The target is a calcineurin-like phosphoesterase superfamily protein from an unclassified Butyrivibrio.

Target sequence: MNYYTSDLHFECQEIFDRTNRPFKDLDEMKDVIIRNINETVSPNDTLYILGDIACADYDPTIELKEMNCAKVLIKGNHDARWMHHRHFRHQFEEIHSIKAVRENDTKIVLCHYPLAEWDGYWKGYWHFYGHIHNSTEGASLIMSKIKRTVNVGVDVNEFKPKTAAELMNIRKD

Starting minibinder sequence: MKVKYRKANKDKGLKALEPSLNENGEPQITFLFNIQGKDELFSVEVTFPASTTPEEILEEARKVIAEVKKELQ

All structures and all effects of mutation described here come from computational prediction, and none has been measured.

## Mutant 1: positions 13, 36 and 58

Changing the binder's glycine 13 to leucine, glutamine 36 to arginine and leucine 58 to isoleucine sharply decreases predicted affinity. In the starting design, which remains the template, Gly13 grazes the target's Tyr113, and Leu58 lies against its Lys145 and Ile146. Gln36 rests among target residues Ile98, Trp118 and Asp119 and hydrogen bonds to the backbone there. The mutant cannot be placed reliably, so the loss cannot be traced to any one change.

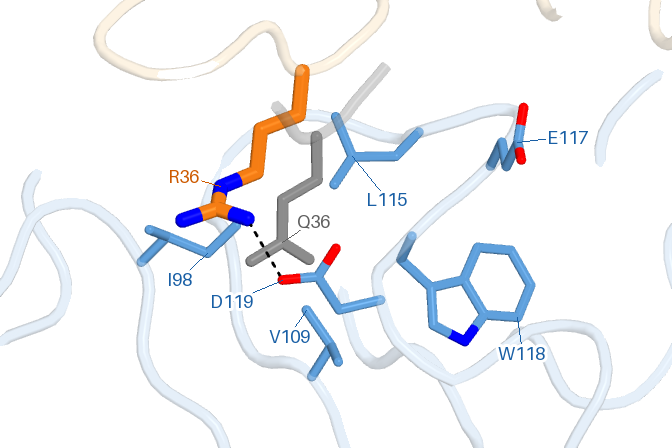
Glutamine 36 to arginine near the target's Ile98, Glu117, Trp118 and Asp119, with the old side chain gray, the new one orange and target residues blue. Each close-up shows one of several predicted models, with close polar atoms joined by dashes; a bond that most other predictions lack is treated as absent in the text.

## Mutant 2: position 36

With glutamine 36 to alanine, the design is expected to be a stronger binder, and it becomes the template. Alanine gives up the glutamine's hydrogen bonds and touches only the target's Asp119, but the whole binder shifts. Its Leu14 leaves the target's Pro114, Ala139 and Met143 for Tyr113, while its Ala16 and Leu17 settle against Pro114. The benefit plausibly comes from this new seating.

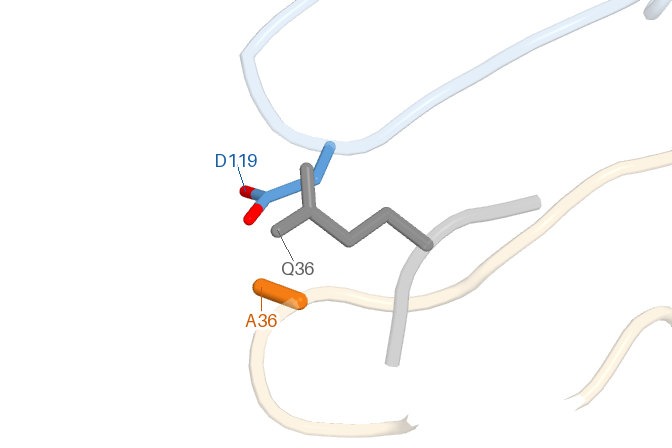
Glutamine 36 to alanine beside the target's Asp119, with the old binder superimposed on the new pose.

## Mutant 3: positions 17, 36 and 69

Leucine 17 to valine, alanine 36 to lysine and lysine 69 to arginine together give a much weaker predicted binder, and the template is kept. No dependable complex emerges. The template's Leu17 covers a hydrophobic patch formed by the target's Pro114, Ala139, Ile142 and Met143, which the shorter valine may fill poorly. Lysine adds bulk beside the target's Asp119, while arginine could in principle preserve the salt bridge from Lys69 to the target's Glu117.

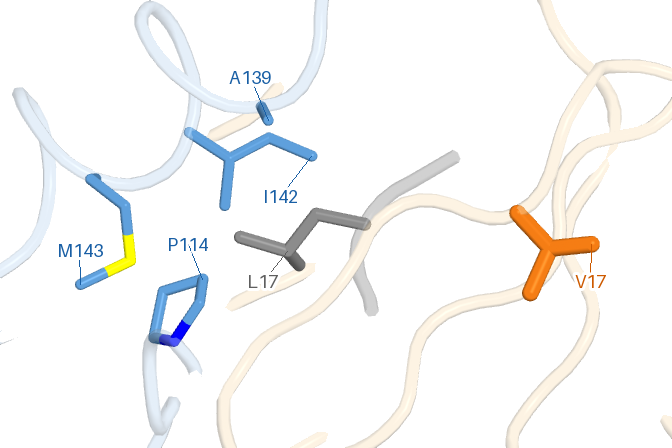
Leucine 17 to valine, overlaid on the template's pose, with the target's Pro114, Ala139, Ile142 and Met143.

## Mutant 4: position 17

Leucine 17 to phenylalanine leaves predicted affinity essentially unchanged, so leucine stays. The ring covers the same patch and also reaches the target's Leu115 and Ala116. Meanwhile, binder Ala16 loses touch with target Pro114, and binder Pro54 with target Leu141. The patch appears to accept a larger hydrophobic group, with gains and losses roughly cancelling.

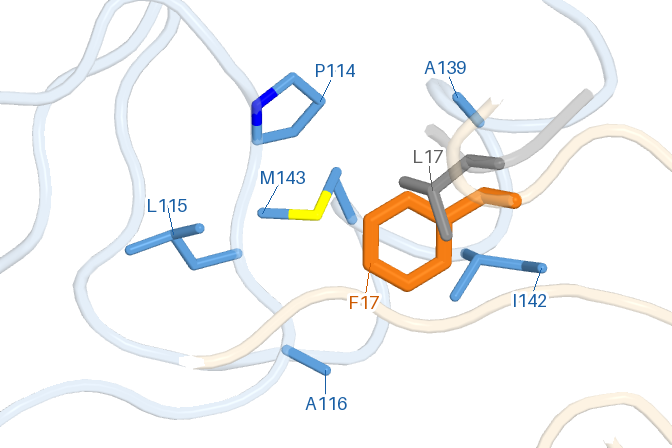
Leucine 17 to phenylalanine among the target's Pro114, Leu115, Ala116, Ala139, Ile142 and Met143.

## Mutant 5: positions 14, 32 and 39

When leucine 14 goes to proline, leucine 32 to lysine and aspartate 39 to arginine, predicted affinity falls steeply, and the mutant is set aside. Both leucines lean on the target's Tyr113 in the template, and Asp39 only brushes its Ile98. Stiffening the loop at 14 and putting a charge at 32 could each disturb the fit around the tyrosine, but there is no trustworthy pose to confirm this.

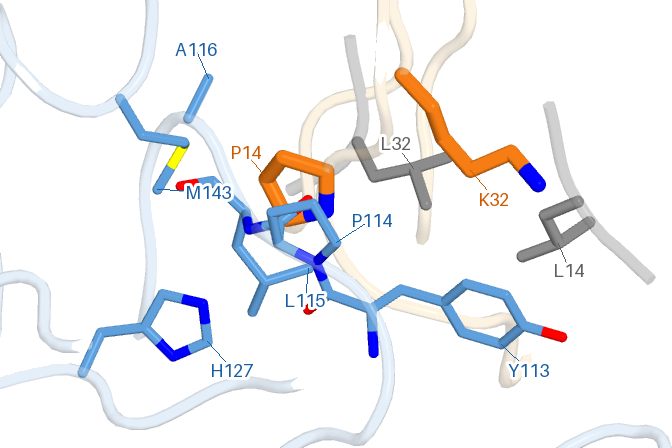
Leucine 14 to proline and leucine 32 to lysine, overlaid on the template's pose, near the target's Tyr113, Pro114, Leu115 and Ala116.

## Mutant 6: positions 12, 32 and 54

Combining lysine 12 to alanine, leucine 32 to proline and proline 54 to isoleucine increases predicted affinity, and all three are carried forward. Position 12 loses its backbone hydrogen bond to the target's Tyr113. Pro32 moves from that tyrosine to the target's Leu115 while keeping the backbone bond to its Ala116.

On the binder's helix, Ile54 trades the proline's contact with target Leu141 for Ile142 and Lys145, a sensible setting for a larger nonpolar side chain. Binder Leu14 also turns from target Tyr113 to Asn77, and binder Glu18 meets target Ala139. No single mutation can be credited.

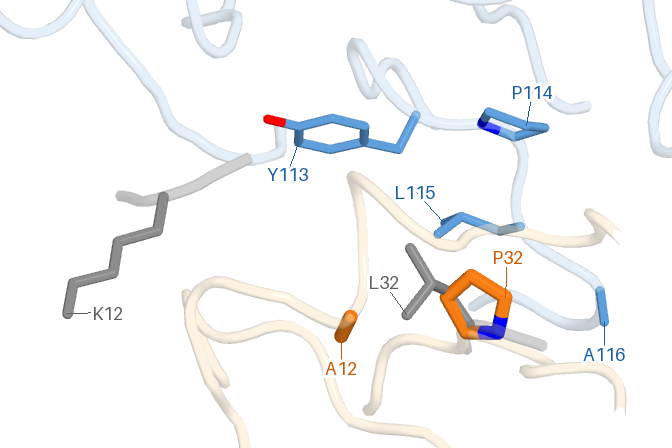
Leucine 32 to proline and lysine 12 to alanine beside the target's Tyr113, Pro114, Leu115 and Ala116.

## Mutant 7: positions 17, 33 and 58

A much weaker binder is expected from leucine 17 to isoleucine, phenylalanine 33 to tyrosine and leucine 58 to isoleucine, so none is retained. Ile17 still touches the target's Ala139 and Ile142 but loses Pro114, Met143 and the backbone bond to Ala139. Tyr33 stays against the target's Glu117, and Ile58 adds its Ile142 and Lys145 to an existing contact with Ile146. Position 17 is a reasonable suspect, since branching near the backbone may limit its reach across the patch.

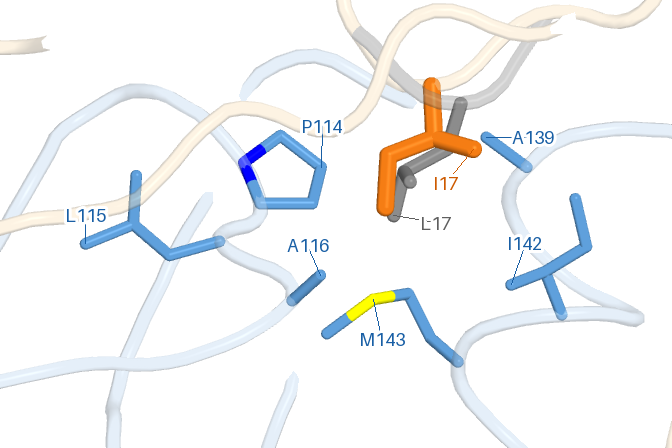
Leucine 17 to isoleucine with the target's Pro114, Ala139, Ile142 and Met143.

## Mutant 8: positions 32, 34 and 36

Proline 32 to isoleucine, asparagine 34 to phenylalanine and alanine 36 to lysine greatly decrease predicted affinity, leaving the template in place. The template's Asn34 nestles against the target's Ile98, Leu115 and Trp118 and hydrogen bonds to the backbone of its Glu117 and Asp119. Phenylalanine has no polar side-chain group to offer, and lysine may crowd the neighboring site. These remain inferences, as the mutant's placement is uncertain.

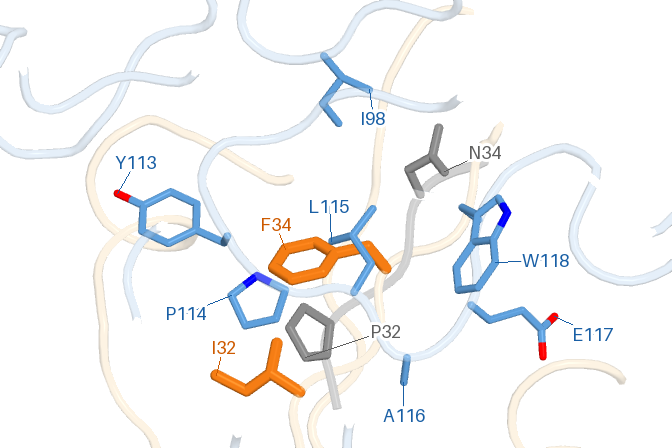
Asparagine 34 to phenylalanine and proline 32 to isoleucine, overlaid on the template's pose, near the target's Ile98, Leu115, Glu117 and Trp118.

## Mutant 9: positions 14, 36 and 39

With leucine 14 to glutamine, alanine 36 to leucine and aspartate 39 to asparagine, predicted affinity drops far below that of the template, which is kept. Position 14 moves from the target's Asn77 to His131, position 36 moves from its Asp119 to Ile98, and position 39 loses its faint contacts. The binder shifts, pulling its Leu17 away from target Pro114 and Ala139. New contacts from binder Phe31 and Phe33 apparently do not compensate.

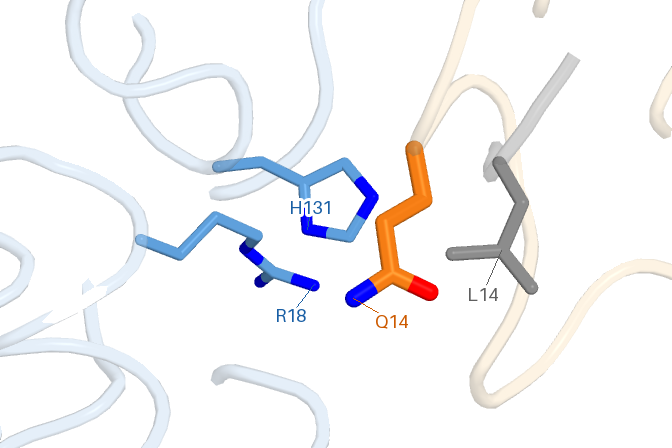
Leucine 14 to glutamine near the target's Arg18 and His131, with the old binder superimposed on the new pose.

## Mutant 10: position 2

Lysine 2 to glutamate makes no appreciable difference to predicted affinity and is not adopted. Neither residue has lasting contact with the target, which probably explains why even a charge reversal is tolerated.

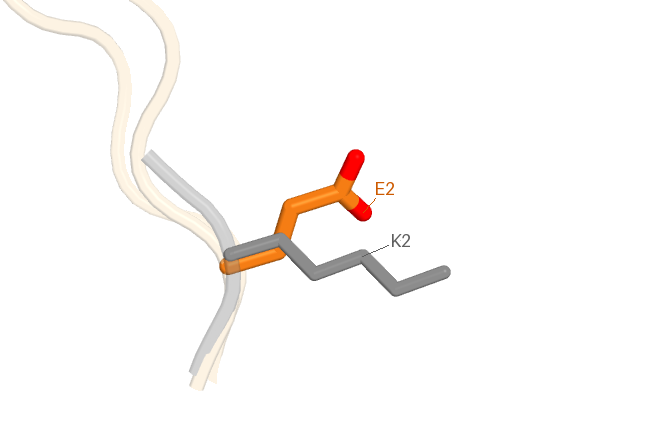
Lysine 2 to glutamate, with no target residue near enough to be drawn.

## Mutant 11: positions 17, 54 and 55

Changing leucine 17 to histidine, isoleucine 54 to glutamate and glutamate 55 to lysine yields a far weaker predicted binder, and the template stands. His17 keeps the patch contacts and adds a hydrogen bond to the backbone of target Pro114, but it brings a polar ring into nonpolar surroundings. Glu54 leaves the target's Lys145 and sets a charge beside its Ile142. Lys55 forfeits the salt bridge to Lys145 and may be repelled by it. Each change could contribute.

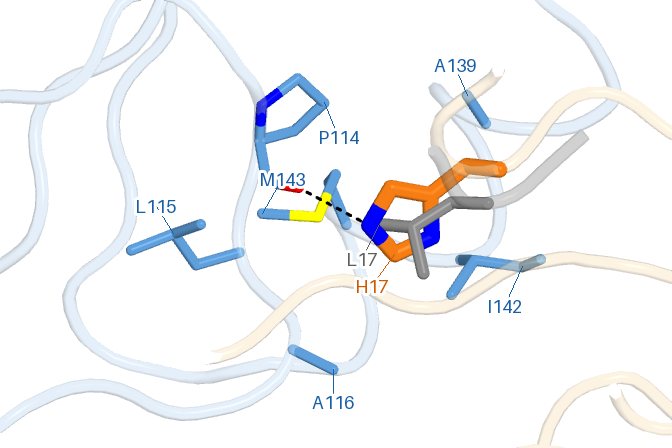
Leucine 17 to histidine among the target's Pro114, Ala116, Ala139, Ile142 and Met143.

## Mutant 12: positions 31, 32 and 69

Predicted affinity decreases heavily with phenylalanine 31 to valine, proline 32 to serine and lysine 69 to asparagine, and the mutant is dropped. No convincing pose is found. In the template, Phe31 and Pro32 cover the target's Ala116 and Leu115, and Lys69 pairs with its Glu117. The replacements remove both nonpolar surface and a complementary charge, either of which might matter.

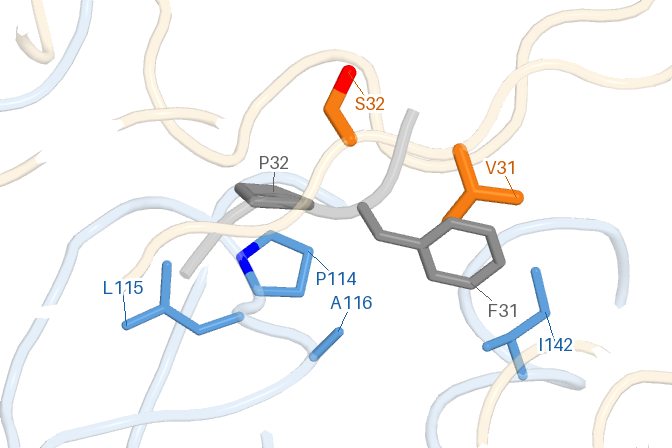
Proline 32 to serine and phenylalanine 31 to valine, overlaid on the template's pose, near the target's Pro114, Leu115, Ala116 and Ile142.

## Mutant 13: positions 10, 32 and 34

Lysine 10 to proline, proline 32 to leucine and asparagine 34 to lysine produce a stronger predicted binder, which takes over as the template. Position 10, previously free of the target, now makes a backbone hydrogen bond to its Tyr113, and the restored Leu32 returns to that ring. Lys34 gives up the target's Leu115 and Trp118 but keeps Ile98 and the backbone bond to Glu117. Its positive tip forms a salt bridge with target Asp119.

Binder Asp11 also gains a salt bridge to target Lys75, and binder Leu14 regains Tyr113. Together these gains seem to outweigh losses such as Leu17's backbone bond to target Ala139, though their separate shares are unknown.

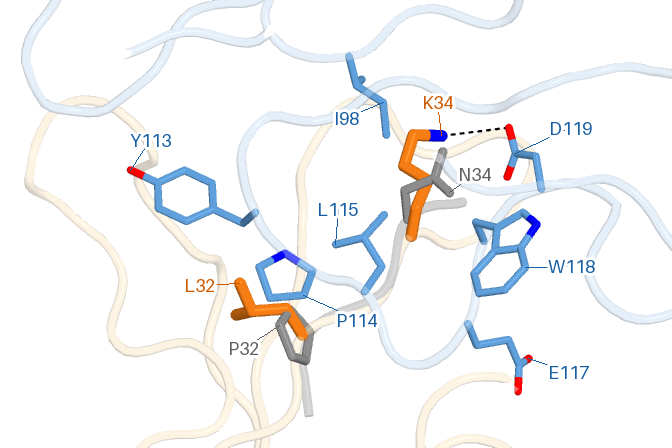
Asparagine 34 to lysine and proline 32 to leucine with the target's Ile98, Tyr113, Glu117 and Asp119.

## Mutant 14: position 62

Arginine 62 to valine decreases predicted affinity, so arginine stays. From the binder's helix, it forms a salt bridge with the target's Glu117, hydrogen bonds to Tyr121 and the Ala116 backbone, and lies along Tyr121 and Trp122. Valine retains only the tryptophan contact, and the bridge from binder Asp11 to target Lys75 also disappears. This single mutation suggests that the site rewards arginine's reach and polar head.

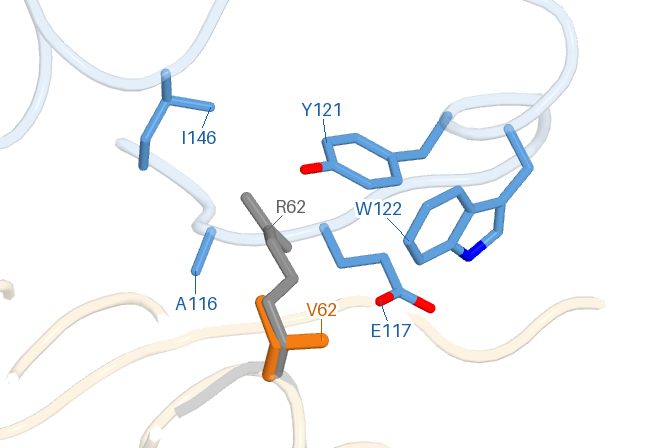
Arginine 62 to valine beside the target's Ala116, Glu117, Tyr121 and Trp122.

## Mutant 15: positions 14, 32 and 33

After leucine 14 to phenylalanine, leucine 32 to isoleucine and phenylalanine 33 to leucine, the design is expected to be a much weaker binder and is not kept. Phe14 preserves the leucine's contacts, Ile32 slips from the target's Tyr113 to Leu115, and Leu33 only skims the Glu117 that phenylalanine rested against. Binder Leu41 loses target Leu115, and binder Ile54 loses target Ile142. The fit looks looser, although these modest changes do not fully explain so large a drop.

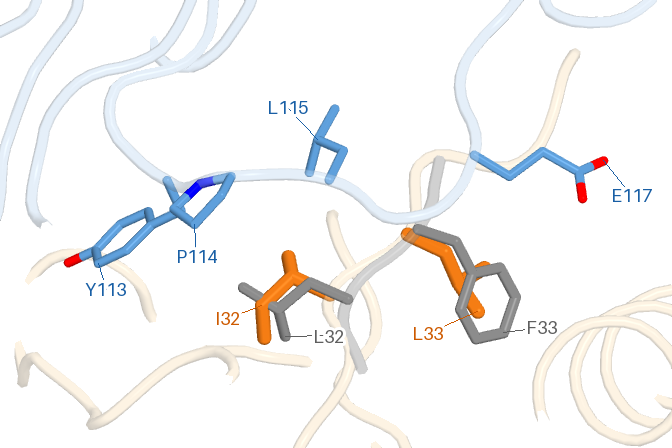
Leucine 32 to isoleucine and phenylalanine 33 to leucine near the target's Tyr113, Pro114, Leu115 and Glu117.

## Mutant 16: position 41

Leucine 41 to lysine causes a large decrease in predicted affinity, and the template is unchanged. The leucine sits in a binder loop against the target's Leu115, and with lysine no reliable complex is modelled. Burying a charge against this hydrophobic side chain is the likely cost.

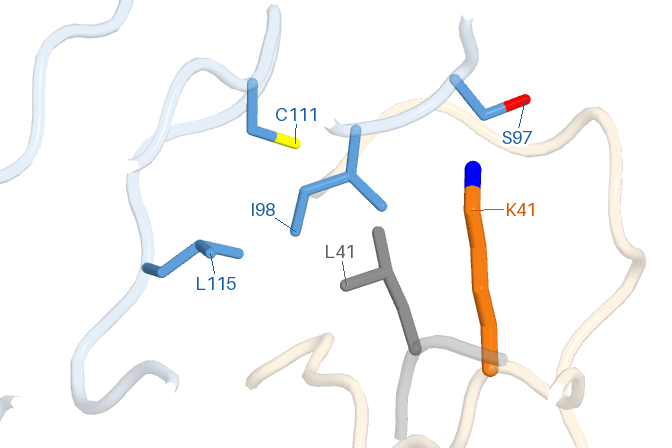
Leucine 41 to lysine, overlaid on the template's pose, near the target's Ser97, Ile98, Cys111 and Leu115.

## The resulting design

Mutant 13 is the best design overall, with a confidently modelled interface and much higher predicted affinity than the start. It carries lysine 10 to proline, lysine 12 to alanine, asparagine 34 to lysine, glutamine 36 to alanine and proline 54 to isoleucine.

Final sequence: MKVKYRKANPDAGLKALEPSLNENGEPQITFLFKIAGKDELFSVEVTFPASTTIEEILEEARKVIAEVKKELQ

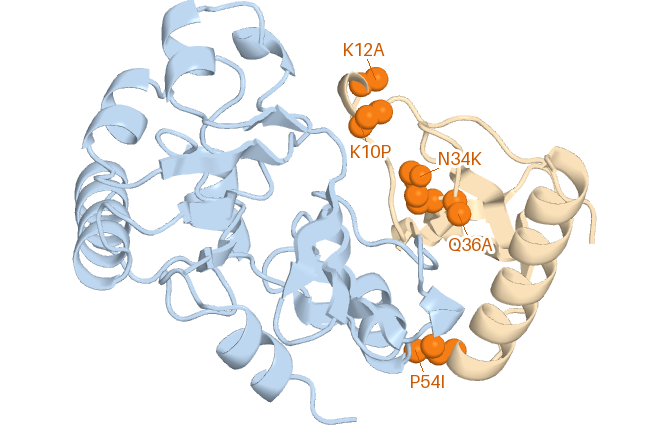
The final complex, with the target pale blue, the binder pale orange and the side chains that differ from the start as orange spheres.

The predictions favor a binder that follows the target's loop from Tyr113 to Asp119, with backbone hydrogen bonds from binder positions 32 and 34 to target Ala116 and Glu117. Nonpolar side chains surround these bonds: leucine or phenylalanine at 17 for the patch around target Pro114 and Ile142, leucines at 14 and 32 for Tyr113, and leucine at 41 for Leu115. The binder's Phe31 and Phe33 lie along the same loop, while its Ile54 and Leu58 cover the target from Leu141 to Ile146.

Complementary charges complete the favored interface. Binder Arg62 and Lys69 meet target Glu117, binder Lys34 meets Asp119, and binder Asp11 and Glu55 meet target Lys75 and Lys145. Position 36 does best with a small alanine.

Single mutations argue most directly against a charge at 41 or a short nonpolar residue at 62. Combined mutations add more tentative warnings against β-branched or polar residues at 17, bulk at 36, smaller side chains at 31 and 33, and a positive charge at 55.